Designing an antibody against an EthD domain-containing protein

This site on an EthD domain-containing protein asks a binder to handle several kinds of chemistry at once. Leucines and a proline offer greasy surface to cover, while nearby glutamates, histidines and exposed loop backbone need polar partners if they are taken out of water. The binder facing this mixture is an antibody Fv, made of a VH and a VL chain.

Target sequence: MVLPYFTALVFGTMLPGLNLTQYADHYDNVHIPLVKSLTGPNFPAVHTRHYFGGNPAFVNASYPVDWNSMATMEFRDQAHALTFLNIIGQPAAKAKIEEDEHLFMAHAPRTVIVGTDGSVSWP

Starting antibody: VH: QVQLVQSGAEVKKPGSSVKVSCKASGYTSTNDIIHWVRQAPGQGLEWMGIILRLYDVTYYNQRFKGRVTITADESTSTAYMELSSLRSEDTAVYYCARGGKSSWAPVYWGQGTLVTVSS VL: DIVMTQTPLSLSVTPGQPASISCRSSQSVDVDMDYTELHWYLQKPGQSPQLLIYKASNLASGVPDRFSGSGSGTDFTLKISRVEAEDVGVYYCMQSLLYPRTFGQGTKLEIK

Computed backbone of the complex, before any changes:
Amino acid sequence: MVLPYFTALVFGTMLPGLNLTQYADHYDNVHIPLVKSLTGPNFPAVHTRHYFGGNPAFVNASYPVDWNSMATMEFRDQAHALTFLNIIGQPAAKAKIEEDEHLFMAHAPRTVIVGTDGSVSWP
Amino acid sequence: QVQLVQSGAEVKKPGSSVKVSCKASGYTSTNDIIHWVRQAPGQGLEWMGIILRLYDVTYYNQRFKGRVTITADESTSTAYMELSSLRSEDTAVYYCARGGKSSWAPVYWGQGTLVTVSS
Amino acid sequence: DIVMTQTPLSLSVTPGQPASISCRSSQSVDVDMDYTELHWYLQKPGQSPQLLIYKASNLASGVPDRFSGSGSGTDFTLKISRVEAEDVGVYYCMQSLLYPRTFGQGTKLEIK
Repeated sequence: MVLPYFTALVFGTMLPGLNLTQYADHYDNVHIPLVKSLTGPNFPAVHTRHYFGGNPAFVNASYPVDWNSMATMEFRDQAHALTFLNIIGQPAAKAKIEEDEHLFMAHAPRTVIVGTDGSVSWP
Repeated sequence: QVQLVQSGAEVKKPGSSVKVSCKASGYTSTNDIIHWVRQAPGQGLEWMGIILRLYDVTYYNQRFKGRVTITADESTSTAYMELSSLRSEDTAVYYCARGGKSSWAPVYWGQGTLVTVSS
Repeated sequence: DIVMTQTPLSLSVTPGQPASISCRSSQSVDVDMDYTELHWYLQKPGQSPQLLIYKASNLASGVPDRFSGSGSGTDFTLKISRVEAEDVGVYYCMQSLLYPRTFGQGTKLEIK
């Protein structure tokens, strides 16, 4: 079984001194619009962000992880993903993305390319 | 061109405080993280802490917690580091530094400020 | 805290000869296979530190290509292919994976 989209995961670690609200607000409202502006129509079809430490009412287990967020990028196909990666890899675009990351992340985010090797189950 | 200009050398008595300034010049200075690093005579580099003005965020090396305060004045593009309860082992050159476009490490360094703590 | 250990702490080199400096971290400073949070600085006598190498192997602006960096994980090397008089000073490795940022103890390079 394969994913319906070409998938990449991005793991981020928060700059110490920020709280999770500040981290998420910057990511959602500054970083993503920047990446959209640089990539235009080649931005991922879906970009989802999960922030860790969210709902204390349901936290019953400890998961000591080194990250504060995991983002999922879903691309229509491999060609879409390669086009996006080429755009953000250009020196000028890469510099702008990295400059912004310095403002809310502790270090460069970790990217994992899944492609279509994942599995999905439906009800 | 990014330049960081620090305040001049100081001689202080044990138990007092010192406040070192770091003025940035150049086009894009307001949103950068400013690092503070010190170097005792004949010794290596010791990271002290950071400030990011955008969110009023500071973070200090635990070794200095309670004695160091890092602040900034946005109107003058100046960061400050204050070290209180000075001891003779705080005699050092104090540097401010900021990152560059492609590095998570400090790239642009001030000239350093010698602080001498003696009786 | 990540401990950075440099060897040797001092070296004397004949001009024109190569030099090699090692840095070992107490834990991996890789983010992924292509991202390493390890950097090298040179502090010339009487000067502020200057960045030489960032992300293990990338030359900073204005740094001569006789300098090179390599390594990953916990083991890193700075090489100077042909030492010149202006290379005298103290070399530091520095990690930027975790806070607090930490430096190695330094390696003093002298011309003999």

Every structure and outcome here is computed rather than measured, with each mutation's effect inferred from a prediction of the interface. Numbering runs sequentially along each chain. Antibody residues carry a VH or VL label, and unlabelled residues belong to the target. Each step is compared with the parent sequence, meaning the best design so far.

1. What does VH N31I + VH W104N + VL L97Q do to the starting design? VH N31 rests against L103, and VL L97 against H107. VH W104 reaches across E101, H102 and the loop from M105 to A108. Result: a large predicted loss, so the parent sequence stays. The variant cannot be placed reliably on the target. Asparagine is unlikely to cover the surface that tryptophan's broad ring does, although the other mutations may share the blame.

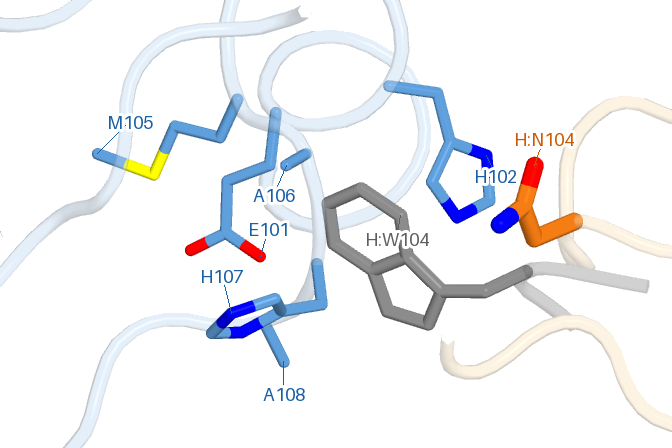
VH W104N beside target E101, H102 and M105 to A108, with the old side chain gray, the new one orange and target residues blue. Throughout, dashed lines are the polar contacts of just the one model drawn; a bond that most other predictions lack is treated as absent in the text.

2. How does VH G99S + VL E37L fare? VH G99 has no consistent target contact, while VL E37 lies against H107 and hydrogen-bonds to the backbone of A108. Result: the pair is predicted to stabilize the complex and joins the parent sequence. VL L37 keeps the H107 contact without the hydrogen bond, and VH S99 finds no steady partner. Elsewhere, VH K101 gains a backbone hydrogen bond to H102, and VL Y35 settles against E98. Leucine may be cheaper to bury than a charged glutamate, or serine may reshape the third VH loop.

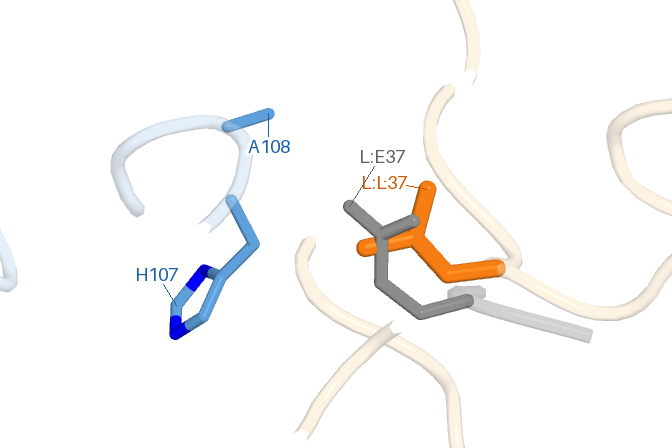
VL E37L with target H107 and A108.

3. What follows from VH K101G + VH W104N? VH K101 forms a salt bridge with E99 as well as its backbone bond to H102. VH W104 covers E101, H102 and A106 to A108, and hydrogen-bonds to the M105 backbone. Result: the mutations are predicted to destabilize the complex greatly and are dropped. No dependable binding geometry emerges. Both variants containing VH W104N fare badly, which suggests the ring matters, but this one also removes a charge pair and adds a flexible glycine.

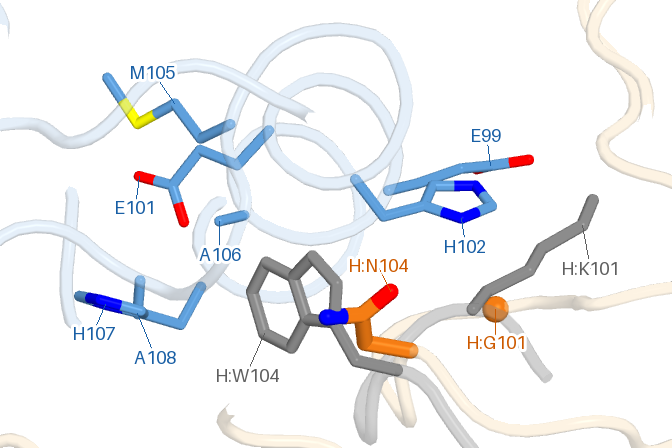
VH W104N and VH K101G with target E99, E101, H102 and M105 to A108.

4. What happens with VH G100K + VL A60Y + VL Y99F? VH G100 grazes H102, VL A60 has no regular partner on the target, and VL Y99 sits against L15, P16 and A106. Result: the predicted loss is large, and the parent sequence is unchanged. The modelled arrangement is too uncertain to show why. Phenylalanine lacks only tyrosine's hydroxyl, while the other mutations add considerable bulk, and their effects cannot be separated here.

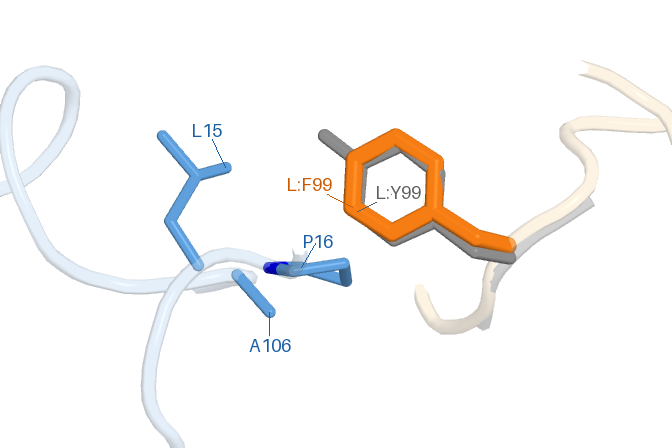
VL Y99F with target L15, P16 and A106.

5. How does the interface respond to VH Y55W + VH K101G + VL Y99Q? VH Y55 touches L18 and H26 and hydrogen-bonds to the latter. VH K101 engages E99 and H102, and VL Y99 covers L15, P16 and A106. Result: a large predicted loss rules this set out. With no trustworthy placement, the explanation rests on chemistry. A hydrogen-bonding hydroxyl, a positive charge and a ring over nonpolar surface all disappear, and any of them could matter.

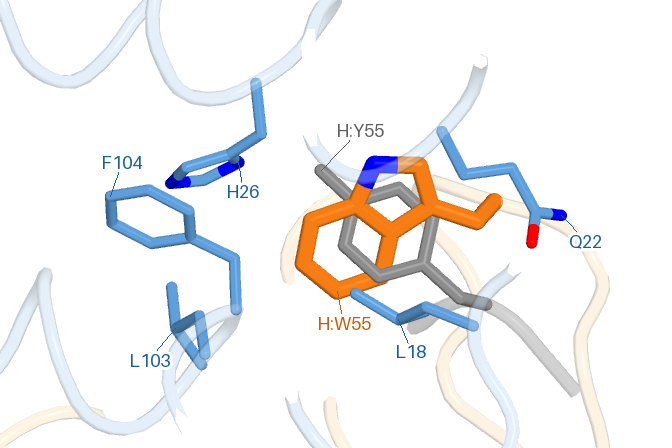
VH Y55W with target L18, Q22, H26, L103 and F104.

6. What about VH Y55V + VH V57H + VH K101L? VH Y55 meets L18 and H26, VH V57 lies on G17 and L18, and VH K101 pairs with E99 and bonds to H102. Result: this combination is predicted to destabilize the complex severely and is discarded. Its new contacts cannot be read with confidence. Valine probably cannot match tyrosine's reach, histidine brings polarity to a greasy contact, and leucine offers a glutamate no polar partner.

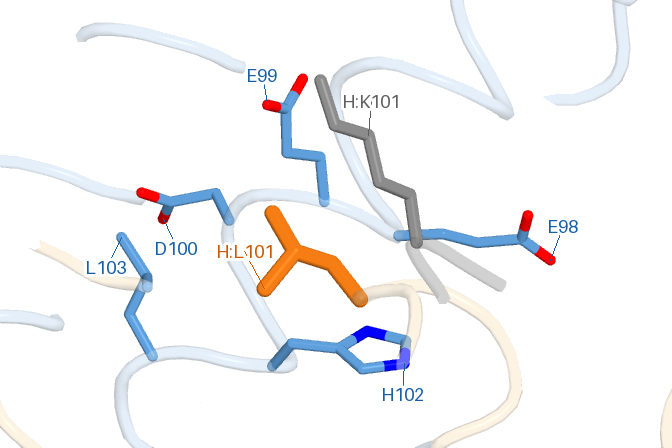
VH K101L, laid onto the parent sequence's pose, with target E98, E99, D100, H102 and L103.

7. Where does VH S102E + VL D34N lead? Both original residues make only glancing contact, VH S102 with E98 and H102, and VL D34 with K94. Result: a predicted loss, and neither mutation is kept. VH E102 brushes P91, A95 and E98, while VL N34 has no lasting contact. VH K101 loses its salt bridge to E99 and its bond to H102, and VL V31 leaves H107. A new negative charge near E98 and E99 may push the loop out of position.

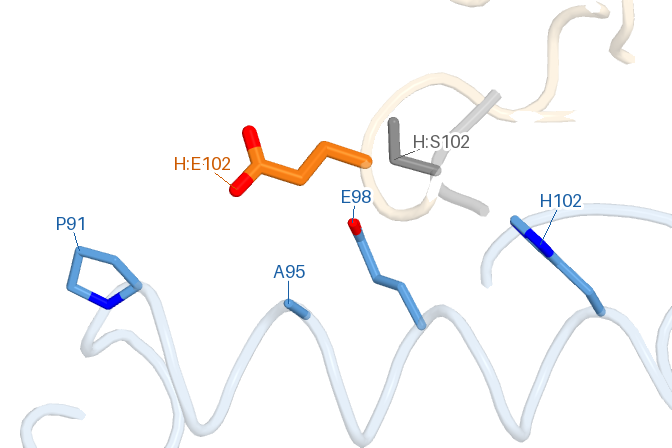
VH S102E with target P91, A95, E98 and H102.

8. What is the effect of VH I50M + VH S103Q + VL V31D? VH I50 just reaches L15, and VH S103 has no steady contact in this parent sequence. VL V31 leans on H107 and R110, with a backbone hydrogen bond to R110. Result: the set is rejected after a large predicted loss. The antibody has no well-defined position on the target. Aspartate might seem a natural partner for arginine, but valine's nonpolar packing may be more useful here. The two VH mutations could also be responsible.

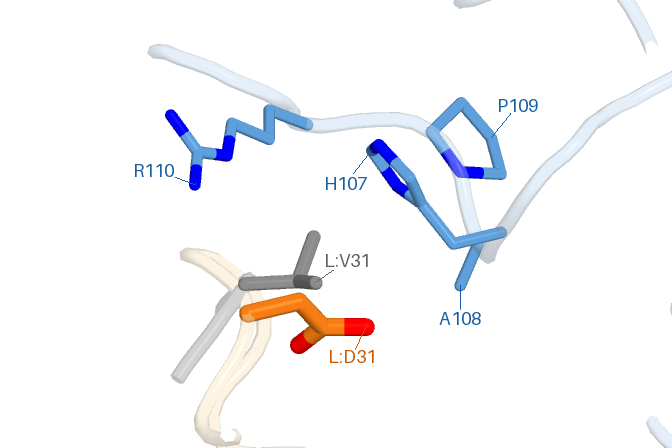
VL V31D with target H107, A108, P109 and R110.

9. How does VH K101H + VL D34Y + VL K55N compare? VH K101 and VL K55 form salt bridges with E99 and E98, respectively, and VL D34 skims K94. Result: a predicted gain, and all three mutations are carried forward. VH H101 nestles against E99 and H102, while neither new VL residue holds a target contact. VH S102 gains a hydrogen bond to E98 and VL D32 meets R110, though VL V31 slips off H107. The salt bridges thus appear replaceable, perhaps because exposed charge pairs add little in water and neutral polar groups can serve instead.

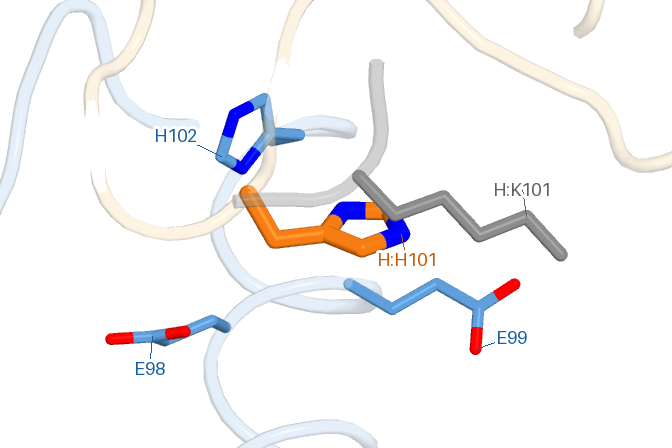
VH K101H with target E98, E99 and H102.

10. What comes of VH H101L + VL L37H + VL Y99M? VH H101 contacts E99 and H102, VL L37 touches H107, and VL Y99 lies over L15, P16 and A106. Result: the mutations are predicted to destabilize the complex sharply, so the parent sequence stands. No reliable structure is available to explain it. Leucine again appears at VH 101 in a losing set, and flexible methionine may be a poor substitute for a flat ring, but neither is tested alone.

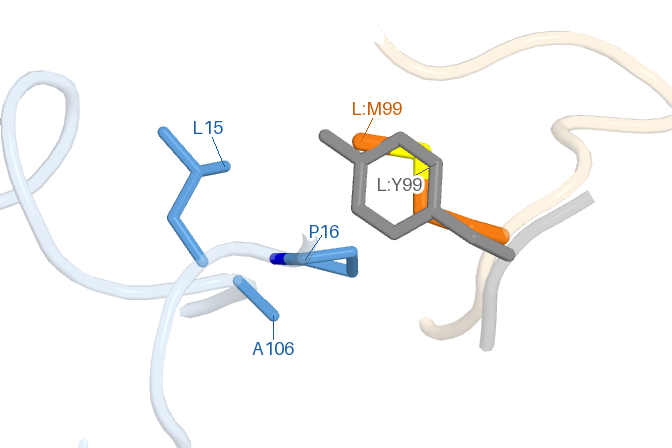
VL Y99M with target L15, P16 and A106.

11. What does VH S102N + VL Y35N change? Both original residues hydrogen-bond to E98, and VL Y35 also rests on A108. Result: the pair gives a predicted loss and is left behind. VH N102 now touches A95, and VL N35 retains A108, but neither bonds to E98. VH H101 gains a hydrogen bond to E99, and a backbone bond to H102 passes from VH G100 to VH S103. These adjustments apparently do not make up for taking away E98's partners.

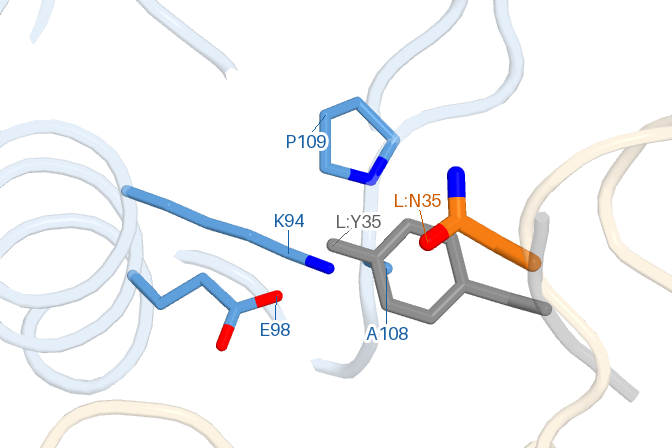
VL Y35N with target K94, E98, A108 and P109.

12. How does VH N31K + VH L54F + VH G100K turn out? VH N31 and VH L54 both contact L103, and VH G100 makes a backbone hydrogen bond to H102. Result: this set is predicted to stabilize the complex and enters the parent sequence. VH K31 and VH F54 stay on L103, now joined by VH Y55. VH K100 lies against E99 as VH H101 leaves it, and VH S99 picks up a backbone bond to H102. Fuller burial of L103 and a positive charge near the acidic helix are both plausible reasons. VH G100K also appears in step 4, so its companions or the earlier parent sequence probably explain that loss.

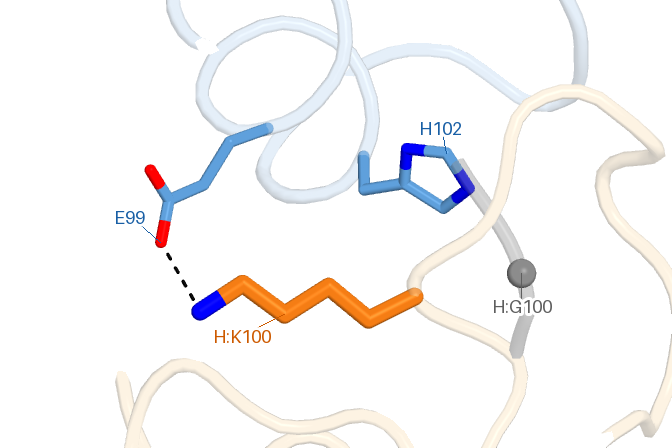
VH G100K with target E99 and H102.

13. What happens with VH I33Y + VH F54W + VH S102K? VH I33 sits on L15, VH F54 sits on L103, and VH S102 hydrogen-bonds to E98. Result: a large predicted loss leaves the parent sequence in place. The prediction settles on no credible complex. All three side chains grow, so crowding is a reasonable guess, and a lysine near the glutamates is not enough to rescue the set.

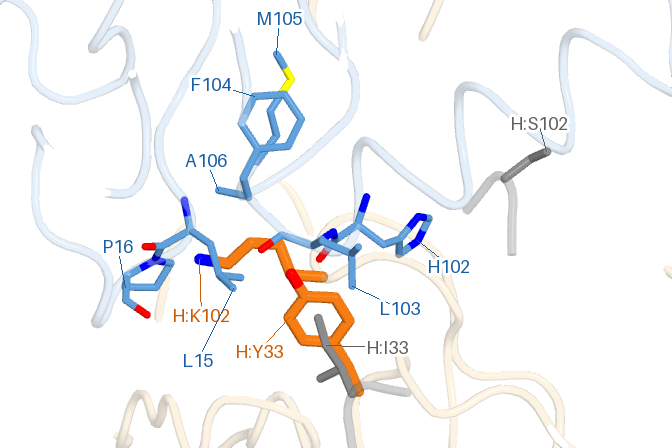
VH S102K and VH I33Y, laid onto the parent sequence's pose, with target L15, P16 and H102 to A106.

14. Where does VH L52S + VH S102R + VL Y35N take the design? VH L52 presses against L103, VH S102 and VL Y35 hydrogen-bond to E98, and VL Y35 also touches A108. Result: the mutations are predicted to destabilize the complex greatly, and none is retained. VH S52 only brushes L15, VH R102 lies against A95, and VL N35 has no persistent contact. The likely cost is less cover for L103 combined with the lost bonds to E98.

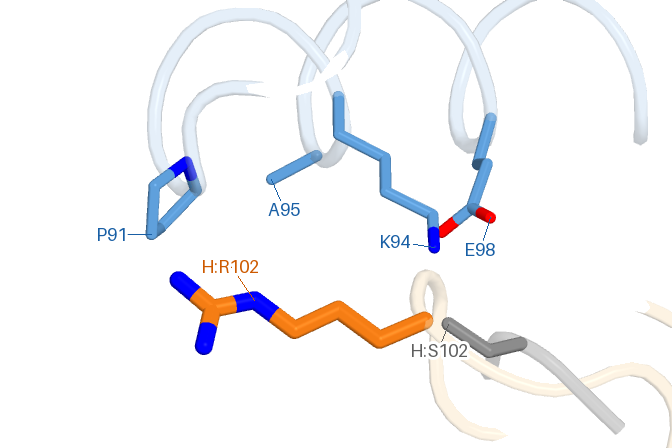
VH S102R with target P91, K94, A95 and E98.

The best design is the one from step 12, which accumulates VH N31K + VH L54F + VH G99S + VH G100K + VH K101H + VL D34Y + VL E37L + VL K55N. It shows a large predicted gain over the start. Its modelled interface is moderately confident, and whether it really binds is unknown.

Final antibody: VH: QVQLVQSGAEVKKPGSSVKVSCKASGYTSTKDIIHWVRQAPGQGLEWMGIILRFYDVTYYNQRFKGRVTITADESTSTAYMELSSLRSEDTAVYYCARSKHSSWAPVYWGQGTLVTVSS VL: DIVMTQTPLSLSVTPGQPASISCRSSQSVDVDMYYTLLHWYLQKPGQSPQLLIYNASNLASGVPDRFSGSGSGTDFTLKISRVEAEDVGVYYCMQSLLYPRTFGQGTKLEIK

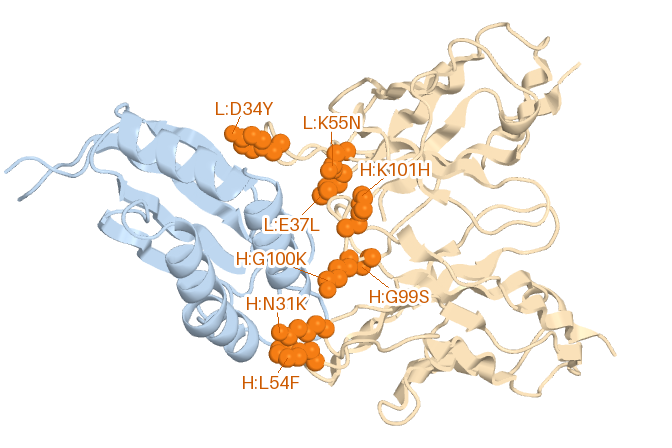
The whole final complex, with the target pale blue, the antibody pale orange and side chains that differ from the start as orange spheres.

The predictions favor a binder that covers this target's nonpolar patches with well-fitted side chains. VH K31, VH L52, VH F54 and VH Y55 gather around L103, with the tyrosine also bonding to H26. Aliphatic VH I33 and VH V57 and aromatic VH Y59 and VL Y99 cover L15 to L18. A broad ring at VH W104 spans helix and loop, while VL L37 and VL L97 offer H107 nonpolar surface. Along that same loop, VL R101 bonds to the A106 backbone, and VL D30 to VL D32 hold R110.

At the acidic helix, the predictions favor hydroxyls for E98 from small VH S102 and aromatic VL Y35, a lysine at VH 100 beside E99, and backbone hydrogen bonds to H102 from VH S99 and VH H101. They disfavor sets that shrink VH W104 or VH L52, enlarge VH S102, put glycine or leucine at VH 101, or replace VH Y55, VL Y35 or VL Y99. Because every step combines mutations, these preferences are inferred from patterns, and none is established for a single residue.